Changing a nanobody at the acidic face of a 2S albumin-family protein

Among the acidic side chains of this site stands a single arginine, the one positive charge in a patch that is otherwise negative or nonpolar. The target is a member of the bifunctional inhibitor/lipid-transfer protein/seed storage 2S albumin superfamily from Brassicaceae, and the sequence shown may be one domain of it. The binder is a nanobody. Every structure and every outcome below is computed from predicted complexes, not measured at the bench, so whether any of these designs really binds is unknown.

The target reads: MKEQIFCQFLVVMMLLSSSQIQGERCNDSGIEVLRGCPDSIDKELPTPPRPSQGCCTLVRIIGMECVCEVINKEIEAAIDMQKLVNVAAACGRPLAPGSQCGSYLVPGGMIRH

The starting nanobody reads: QVQLVESGGGLVQAGGSLRLSCAASGRTFSTLAMAWFRQAPGKEREFVAAVRSSGNTYYADSVKGRFTISRDNAKNTVFLQMNSLKPEDTAVYYCAATEPFLSVRSISSYAYWGQGTQVTVSS

Modelled complex:
């Protein structure tokens, strides 16, 4: 009984470790989206271009969860977070209204088009 | 790593022209944003111009219309064509590189720097 519970505890711990590893499986891959979409999220371009096919391929493959995981103060200072939200939507991976990406709160419903 | 070497500085008369070059070596030149900064005596280093890998260009207001930044990805080289030079353009000019997702105008974005080349504009 104790040995069987210990074996099941080890399996649960391995599964929990896999879940924590899944949270870490992004392993900064979101940086590749930022690298592939720079003009579309640039704070300084008043009319950002539509995301390129390469940008959207990265967004679709990597996912916005991994992108948001790498967002920090330095990156938020350099990119336009609303443009990033718009890129995600244009590439078919929209961020949910009211969700958070880094410190940015995605606007709730009011910007839908 | 990226190594940057500037050339083309020198002494020039006001109203003249000068072309700076920055040779880059190392990995990933084609994905980096490239920039020129300058530092005049007694002043802080300031942004002059930048070019992203896409070819989009950015200029400080003080040089817009007079300076042109360009890049040649095949030669891993960035250029700054400086026309209509004024004495206030006198400075050490630095080539710099940063990740494409950082601000091109902010000095704190730039991780790679050249040693600088002196430009002196006499009246």
């Amino acid at each position: 009984m104790k040995e069987q519970i210990f074996c099941q505890f080890l399996v649960v711990m391995m599964l929990l470790s896999s879940s924590q590893i899944q949270g870490e499986r992004c392993n900064d891959s979101g940086i590749e989206v930022l690298r592939g979409c720079p003009d579309s999220i640039d704070k300084e371009l008043p009319t950002p271009p539509r995301p390129s096919q390469g940008c959207c391929t990265l967004v679709r493959i990597i996912g916005m969860e991994c992108v948001c995981e790498v967002i920090n103060k330095e990156i938020e200072a350099a990119i336009d977070m609303q443009k990033l939200v718009n890129v995600a939507a244009a590439c078919g991976r929209p961020l949910a209204p009211g969700s958070q990406c880094g410190s940015y709160l995605v606007p709730g419903g009011m910007i839908r088009h | 790593q990226v190594q940057l070497v500037e050339s083309g500085g020198g002494l020039v008369q006001a109203g003249g022209s000068l072309r700076l070059s920055c040779a880059a070596s190392g990995r990933t030149f084609s994905t980096l944003a490239m920039a020129w900064f300058r530092q005049a005596p007694g002043k802080e280093r300031e942004f002059v111009a930048a070019v992203r890998s896409s070819g989009n260009t950015y200029y400080a207001d003080s040089v817009k219309g007079r300076f042109t930044i360009s890049r040649d990805n095949a030669k891993n080289t960035v250029f700054l064509q400086m026309n209509s030079l004024k004495p206030e353009d006198t400075a050490v000019y630095y080539c710099a590189a940063t990740e494409p997702f950082l601000s091109v105008r902010s000095i704190s974005s730039y991780a790679y720097w050249g040693q600088g080349t002196q430009v002196t504009v006499s009246s």

The arginine is target Arg35. It shares a helical surface with Ile31, Leu34, Pro38 and Asp39, while Glu74, Ile75, Ala77 and Ala78 lie on helical segments nearby. Loops add Asp42, Glu44, Leu45 and Ile79. A binder here must therefore deal with several negative charges, one positive charge and some greasy surface between them. The starting nanobody is the first working design, and the model cannot place it on the target with confidence. Each change below is made on the working design of that moment.

The first variant is Tyr58Asp, in the second binding loop (CDR2). With no reliable placement, no contact can be assigned to Tyr58. For the Tyr58Asp variant, predicted affinity is decreased relative to the working design. The new Asp58 has no dependable contacts either, so the structures do not explain the result; loss of the aromatic ring is one possible cause. The starting nanobody stays in place.

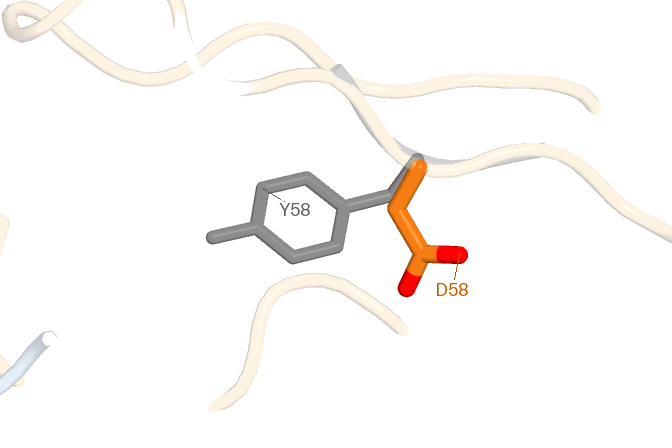
Close-up of Tyr58Asp, with the old side chain gray, the new one orange and the old binder laid onto the new pose; no target residue is close enough to be drawn. Each close-up shows one of several predicted models, with close polar atoms joined by dashes; only those that persist from model to model count as bonds in the text.

Asn56Phe changes another CDR2 residue, again one without a contact that can be trusted beforehand. The Asn56Phe variant is predicted to bind more strongly. Phe56 now rests against target Asp39, Leu45 and Pro49. A likely reason is that a large aromatic side chain covers nonpolar Leu45 and Pro49 better than a small polar one. Phe56 is carried forward.

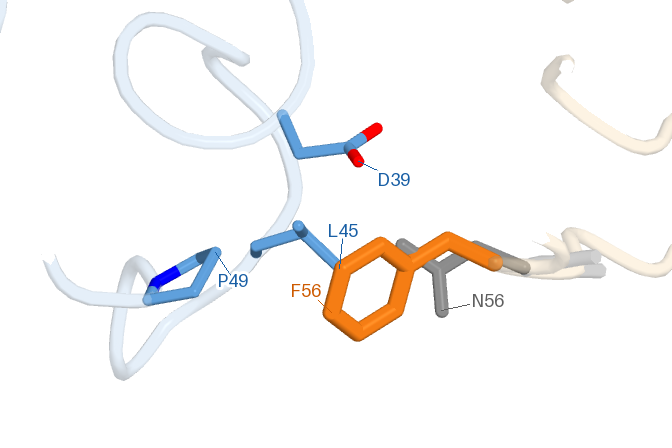
Close-up of Asn56Phe with target residues Asp39, Leu45 and Pro49.

Arg52Phe alters a CDR2 residue that, in the new working design, lies against target Asp42 and forms a salt bridge with it. The predicted effect of Arg52Phe on binding is strongly negative. The model no longer finds a dependable placement. Phenylalanine has bulk but no charge, so it probably cannot replace what arginine offers an acid. Arg52 is kept.

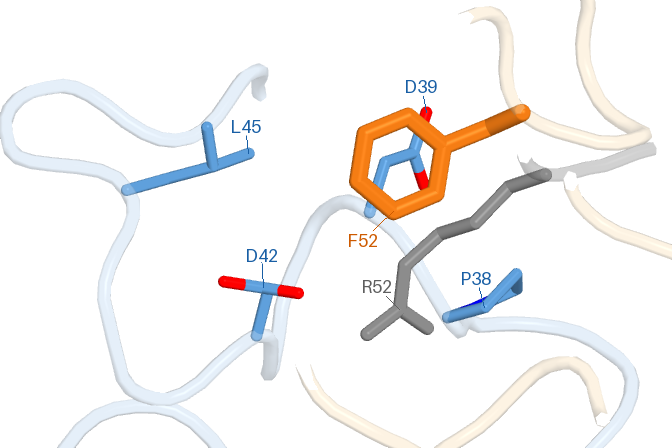
Close-up of Arg52Phe with target residues Pro38, Asp39, Asp42 and Leu45.

Leu102Glu moves to the third binding loop (CDR3), where Leu102 makes only slight contact with target Glu74 and Ala78. The change is predicted to be highly unfavorable for binding. No trustworthy contacts remain for Glu102. The likely problem is a negative charge placed near Glu74, which is negative too, at a spot where a nonpolar side chain had been. Leu102 stays.

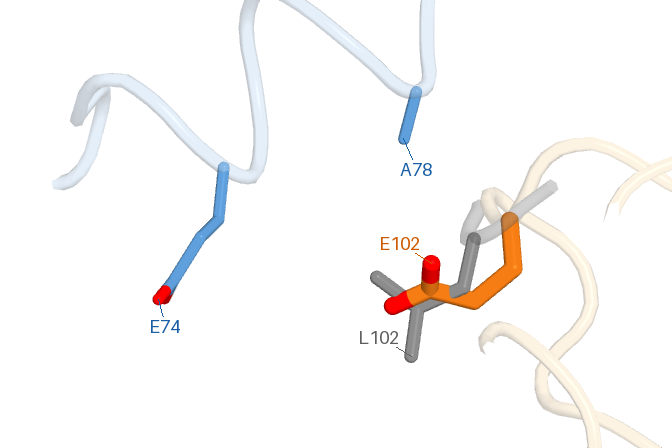
Close-up of Leu102Glu with target residues Glu74 and Ala78.

Arg105Asn, also in CDR3, replaces an arginine that lies along target Glu44 and forms a salt bridge with it. If Arg105Asn is engineered into this binder, the target is predicted to find it a much looser partner. The placement becomes uncertain. Asparagine is polar but uncharged, so the probable cost is the attraction between opposite charges. The working design is unchanged.

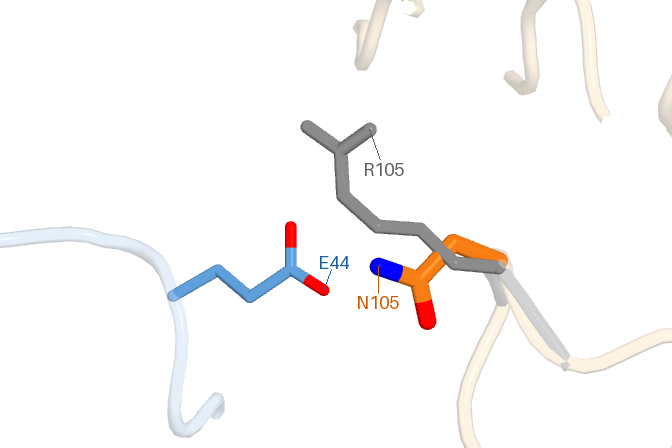
Close-up of Arg105Asn with target residue Glu44, the variant laid onto the earlier design's pose.

Leu102Phe returns to the leucine that lightly touches target Glu74 and Ala78, this time with a larger nonpolar side chain. Once Leu102Phe is made, the interaction with the target is predicted to be severely undermined. Phe102 has no dependable pose. Since nonpolar character is retained, the ring's greater size is the more likely difficulty. Leu102 remains.

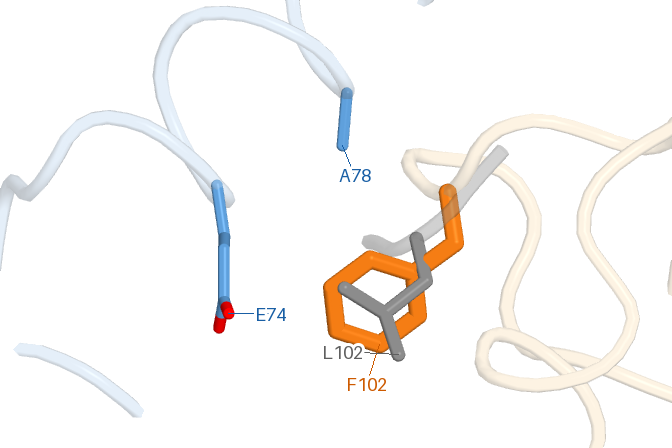
Close-up of Leu102Phe with target residues Glu74 and Ala78.

Pro100Leu affects a CDR3 proline that nestles against target Arg35 and Pro38. For the Pro100Leu variant, predicted affinity is greatly decreased relative to the working design. The model loses its confident placement. Leucine is nonpolar as well, so greasiness alone seems insufficient; the rigid ring of proline, which restrains the loop, may be what is missed. Pro100 is retained.

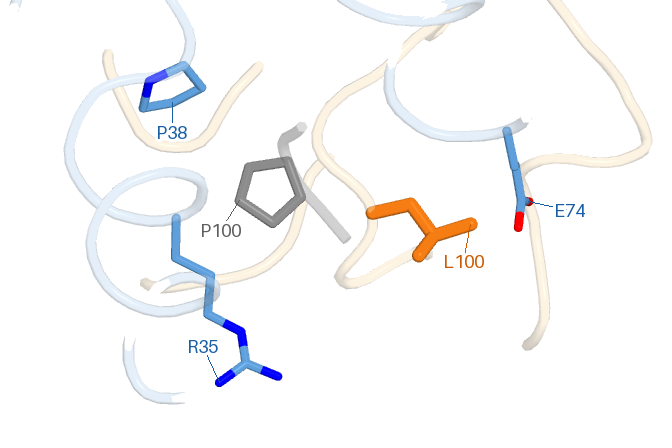
Close-up of Pro100Leu with target residues Arg35, Pro38 and Glu74, the variant laid onto the earlier design's pose.

Ser106Asp lies further along CDR3, where Ser106 has no steady contact with the target. The Ser106Asp variant is predicted to bind more strongly. Asp106 makes no steady contact either, so the interface does not explain the gain. An indirect effect on the loop is possible, but nothing here demonstrates one. Asp106 joins Phe56 in the working design.

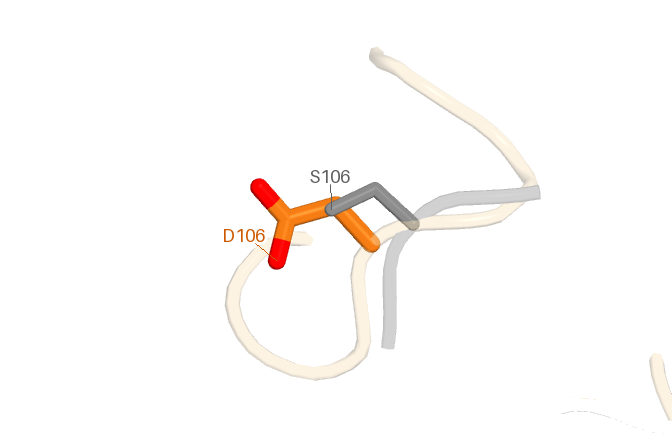
Close-up of Ser106Asp; no target residue is close enough to be drawn.

Ser103Gly trims a CDR3 serine that only grazes target Ala77 and Ala78. The predicted effect of Ser103Gly on binding is strongly negative. The confident placement disappears. Contacts this slight do not account for so large a loss, and the cause is left open. Ser103 is kept.

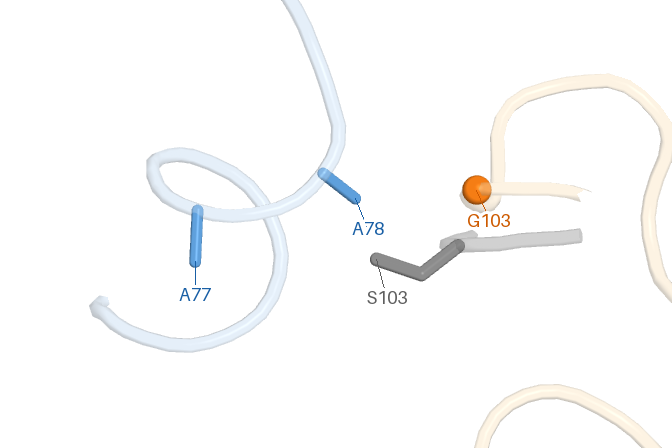
Close-up of Ser103Gly with target residues Ala77 and Ala78.

Leu102Phe is made once more, now in a working design that carries Asp106 and in which Leu102 sits more firmly against target Glu74. The change is predicted to be highly unfavorable for binding. As before, Phe102 yields no reliable pose, which is consistent with a place that suits leucine's size better than phenylalanine's. The working design does not change.

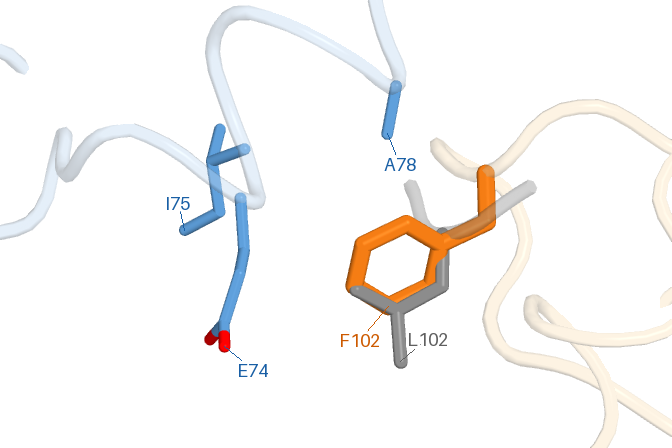
Close-up of Leu102Phe with target residues Glu74, Ile75 and Ala78.

Tyr58Val revisits CDR2. In this working design Tyr58 has a visible role: it hydrogen-bonds to target Asp42 and lies against Asp42 and Glu44. If Tyr58Val is engineered into this binder, the target is predicted to find it a looser partner. Val58 keeps only a faint touch on Glu44. Elsewhere, Ser54 loses its hydrogen bond to Asp39, Phe56 its contact with Asp39, and Pro100 its contact with Arg35. Valine has neither the ring nor the hydroxyl, which probably explains the local loss. Tyr58 stays.

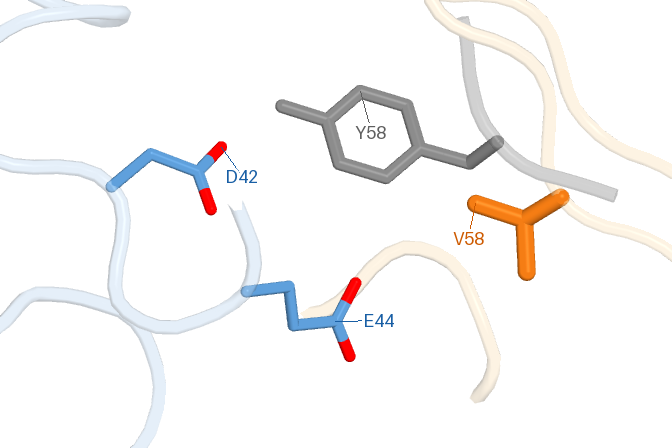
Close-up of Tyr58Val with target residues Asp42 and Glu44.

Glu99Ile concerns the CDR3 residue that forms a salt bridge with target Arg35, the lone positive charge of the site. Once Glu99Ile is made, the interaction with the target is predicted to be severely undermined. No confident pose survives. Isoleucine cannot pair with a positive charge, and that is the likely reason. Glu99 is kept.

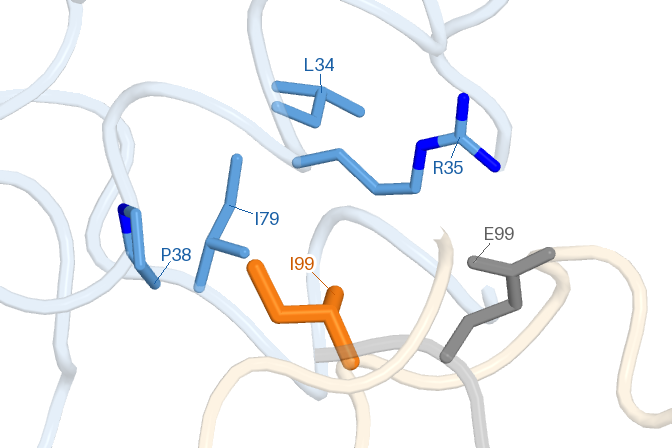
Close-up of Glu99Ile with target residues Leu34, Arg35, Pro38 and Ile79.

Arg105Trp puts a large aromatic side chain where Arg105 lies along target Glu44 and pairs with it in a salt bridge. For the Arg105Trp variant, predicted affinity is greatly decreased relative to the working design. The placement is no longer dependable. Tryptophan is bulky where asparagine was small, yet both lack arginine's full charge, which is probably the shared fault. Arg105 remains.

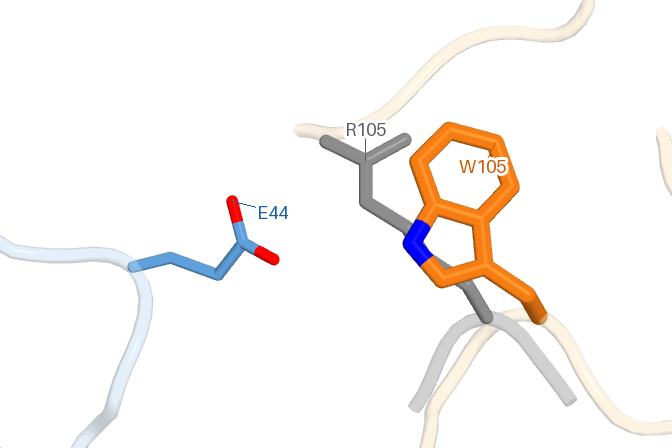
Close-up of Arg105Trp with target residue Glu44.

Ser53Arg changes a CDR2 serine that makes no steady contact with the target. The Ser53Arg variant is predicted to bind far more strongly. Arg53 itself still has no steady contact, but its neighbor Arg52 gains a salt bridge with target Asp39. An extra positive charge near an acidic surface may help from a distance, though the contacts do not prove it. Arg53 is carried forward with Phe56 and Asp106.

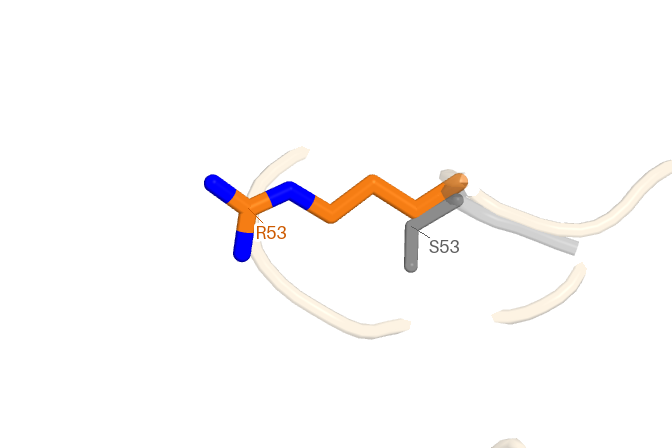
Close-up of Ser53Arg; no target residue is close enough to be drawn.

Ser103Gly is repeated in the presence of Arg53, with Ser103 again just grazing target Ala77 and Ala78. This time the predicted effect on binding is neutral. Gly103 keeps a slight touch on Ala78, while Arg52 gains a hydrogen bond to the backbone of Pro38 and a contact with Asp42. Why the same change costs so much earlier and so little here is not clear from the contacts; the surrounding design evidently matters. With no gain predicted, Ser103 stays.

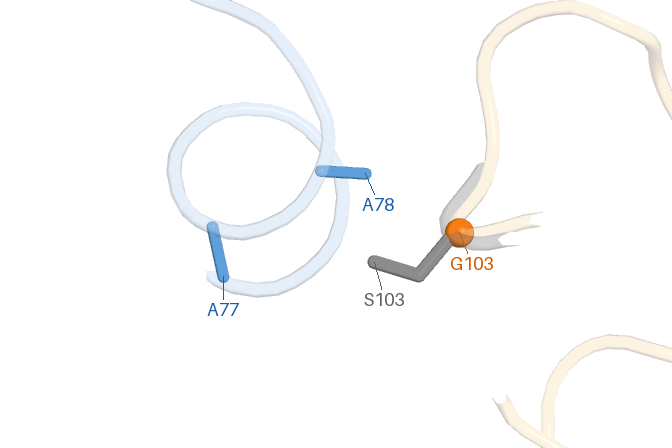
Close-up of Ser103Gly with target residues Ala77 and Ala78.

Glu99Asp keeps the negative charge that pairs with target Arg35 but shortens the side chain. The change is predicted to be highly unfavorable for binding. The salt bridge to Arg35 is still modelled, yet Pro100 no longer rests against that same arginine. Charge alone is apparently not enough, and the shorter reach of aspartate may disturb its neighbor. Glu99 is retained.

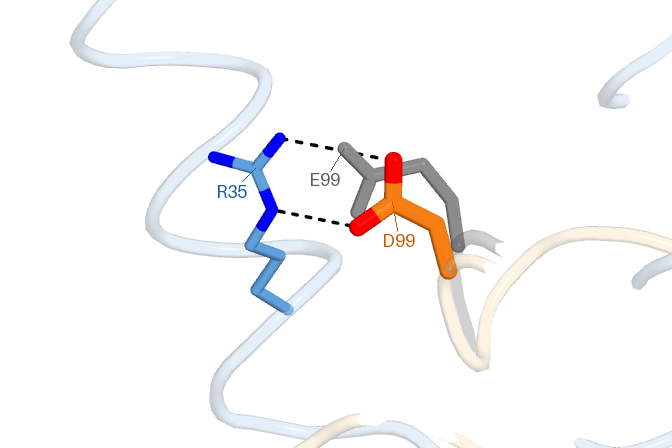
Close-up of Glu99Asp with target residue Arg35.

Ser103Phe takes the position that skims target Ala77 and Ala78 in the opposite direction, from small to large. If Ser103Phe is engineered into this binder, the target is predicted to find it a much looser partner. The model cannot settle on a pose. A bulky ring probably crowds a place where only small side chains have been tolerated. Ser103 stays.

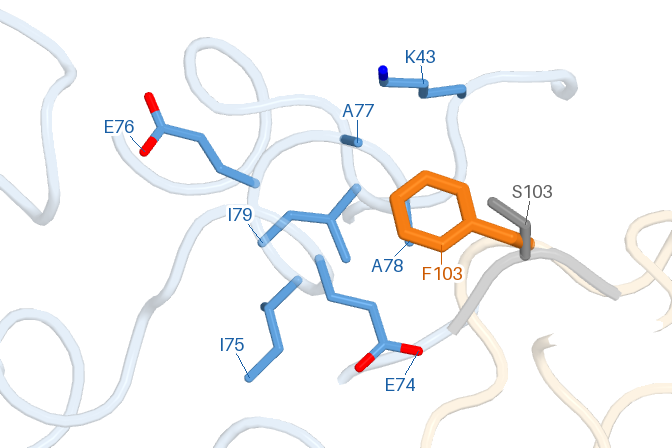
Close-up of Ser103Phe with target residues Lys43, Glu74, Ile75, Glu76, Ala77, Ala78 and Ile79, the variant laid onto the earlier design's pose.

Pro100Gln replaces the proline that lies against target Arg35 and Pro38 with a flexible polar residue. Once Pro100Gln is made, the interaction with the target is predicted to be severely undermined. Confidence in the placement is lost. Like leucine, glutamine lacks proline's rigid ring, which again may be the missing feature. Pro100 is kept.

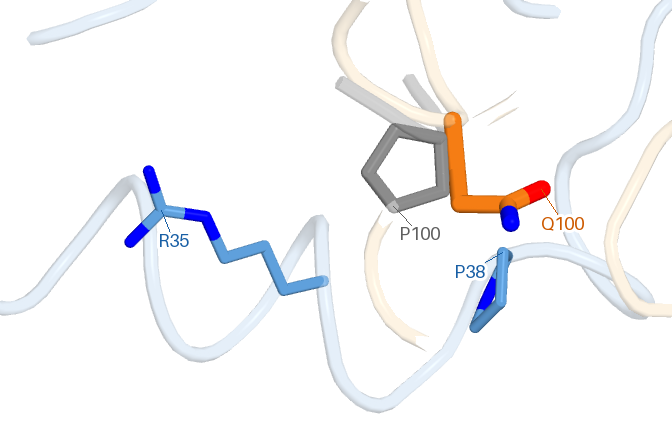
Close-up of Pro100Gln with target residues Arg35 and Pro38.

Arg52Glu reverses the charge of the CDR2 residue that now forms salt bridges with both target Asp39 and Asp42. For the Arg52Glu variant, predicted affinity is greatly decreased relative to the working design. No reliable contacts remain. Glutamate would probably repel the two acids that arginine attracts. Arg52 stays, and the working design stands as it was.

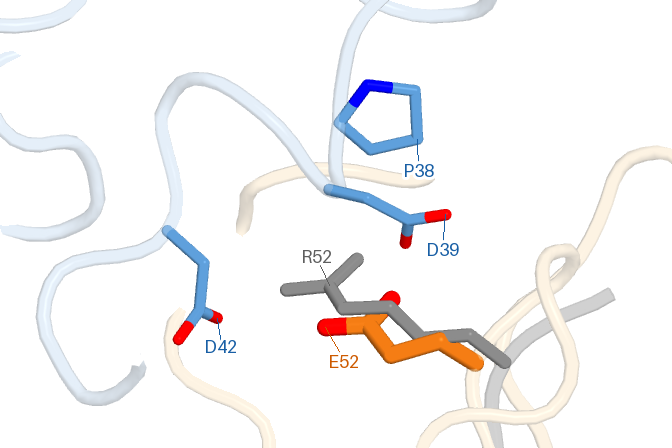
Close-up of Arg52Glu with target residues Pro38, Asp39 and Asp42, the variant laid onto the earlier design's pose.

The best design overall is therefore the starting nanobody with Ser53Arg/Asn56Phe/Ser106Asp. It is predicted to bind far more strongly than the start, although confidence in its modelled interface is only moderate. Its sequence reads: QVQLVESGGGLVQAGGSLRLSCAASGRTFSTLAMAWFRQAPGKEREFVAAVRRSGFTYYADSVKGRFTISRDNAKNTVFLQMNSLKPEDTAVYYCAATEPFLSVRDISSYAYWGQGTQVTVSS

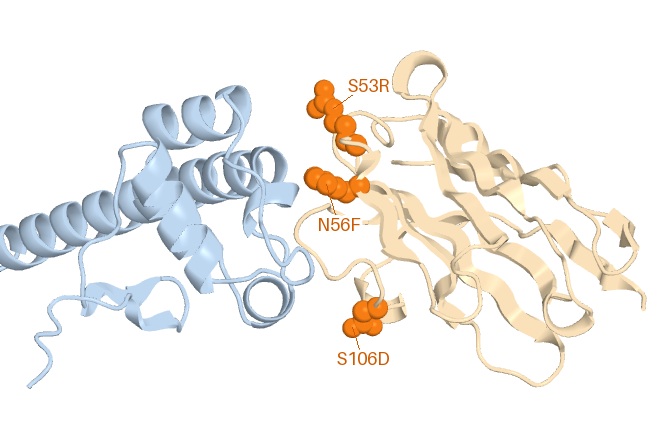
The whole final complex, with the target pale blue, the binder pale orange and the side chains that differ from the start shown as orange spheres.

What the predictions favor, then, is a binder that answers the charges of this target with their opposites. On CDR2, position 52 wants arginine, facing target Asp39 and Asp42; neither an aromatic nor an acidic side chain replaces it. On CDR3, position 105 wants arginine for Glu44, and position 99 wants glutamate for Arg35, with its length as well as its charge. Arginine at position 53 is also favored, though its benefit is not explained by any contact of its own.

Between the charges, shape matters. Position 56 favors phenylalanine, which lies against Leu45 in the final model, and position 58 favors tyrosine, which serves Asp42 and Glu44. Position 100 favors proline beside Arg35 and Pro38, and position 102 favors leucine beside Glu74. Phe101, which lies against Ile31, Leu34, Arg35 and Ile75, and Ser54, which hydrogen-bonds to Asp39, look useful in the model, but neither is ever changed, so their importance is untested.

The things to avoid follow from this: losing or reversing the charge at 52, losing it at 105 or 99, placing an acid at 102, and adding bulk at 102 or 103. Glycine at 103 is harmful in one setting and neutral in another, so it deserves caution. Aspartate at 106 is favored for reasons the contacts do not show, and it is best read as a result for this particular loop, not as a rule about acids near this target.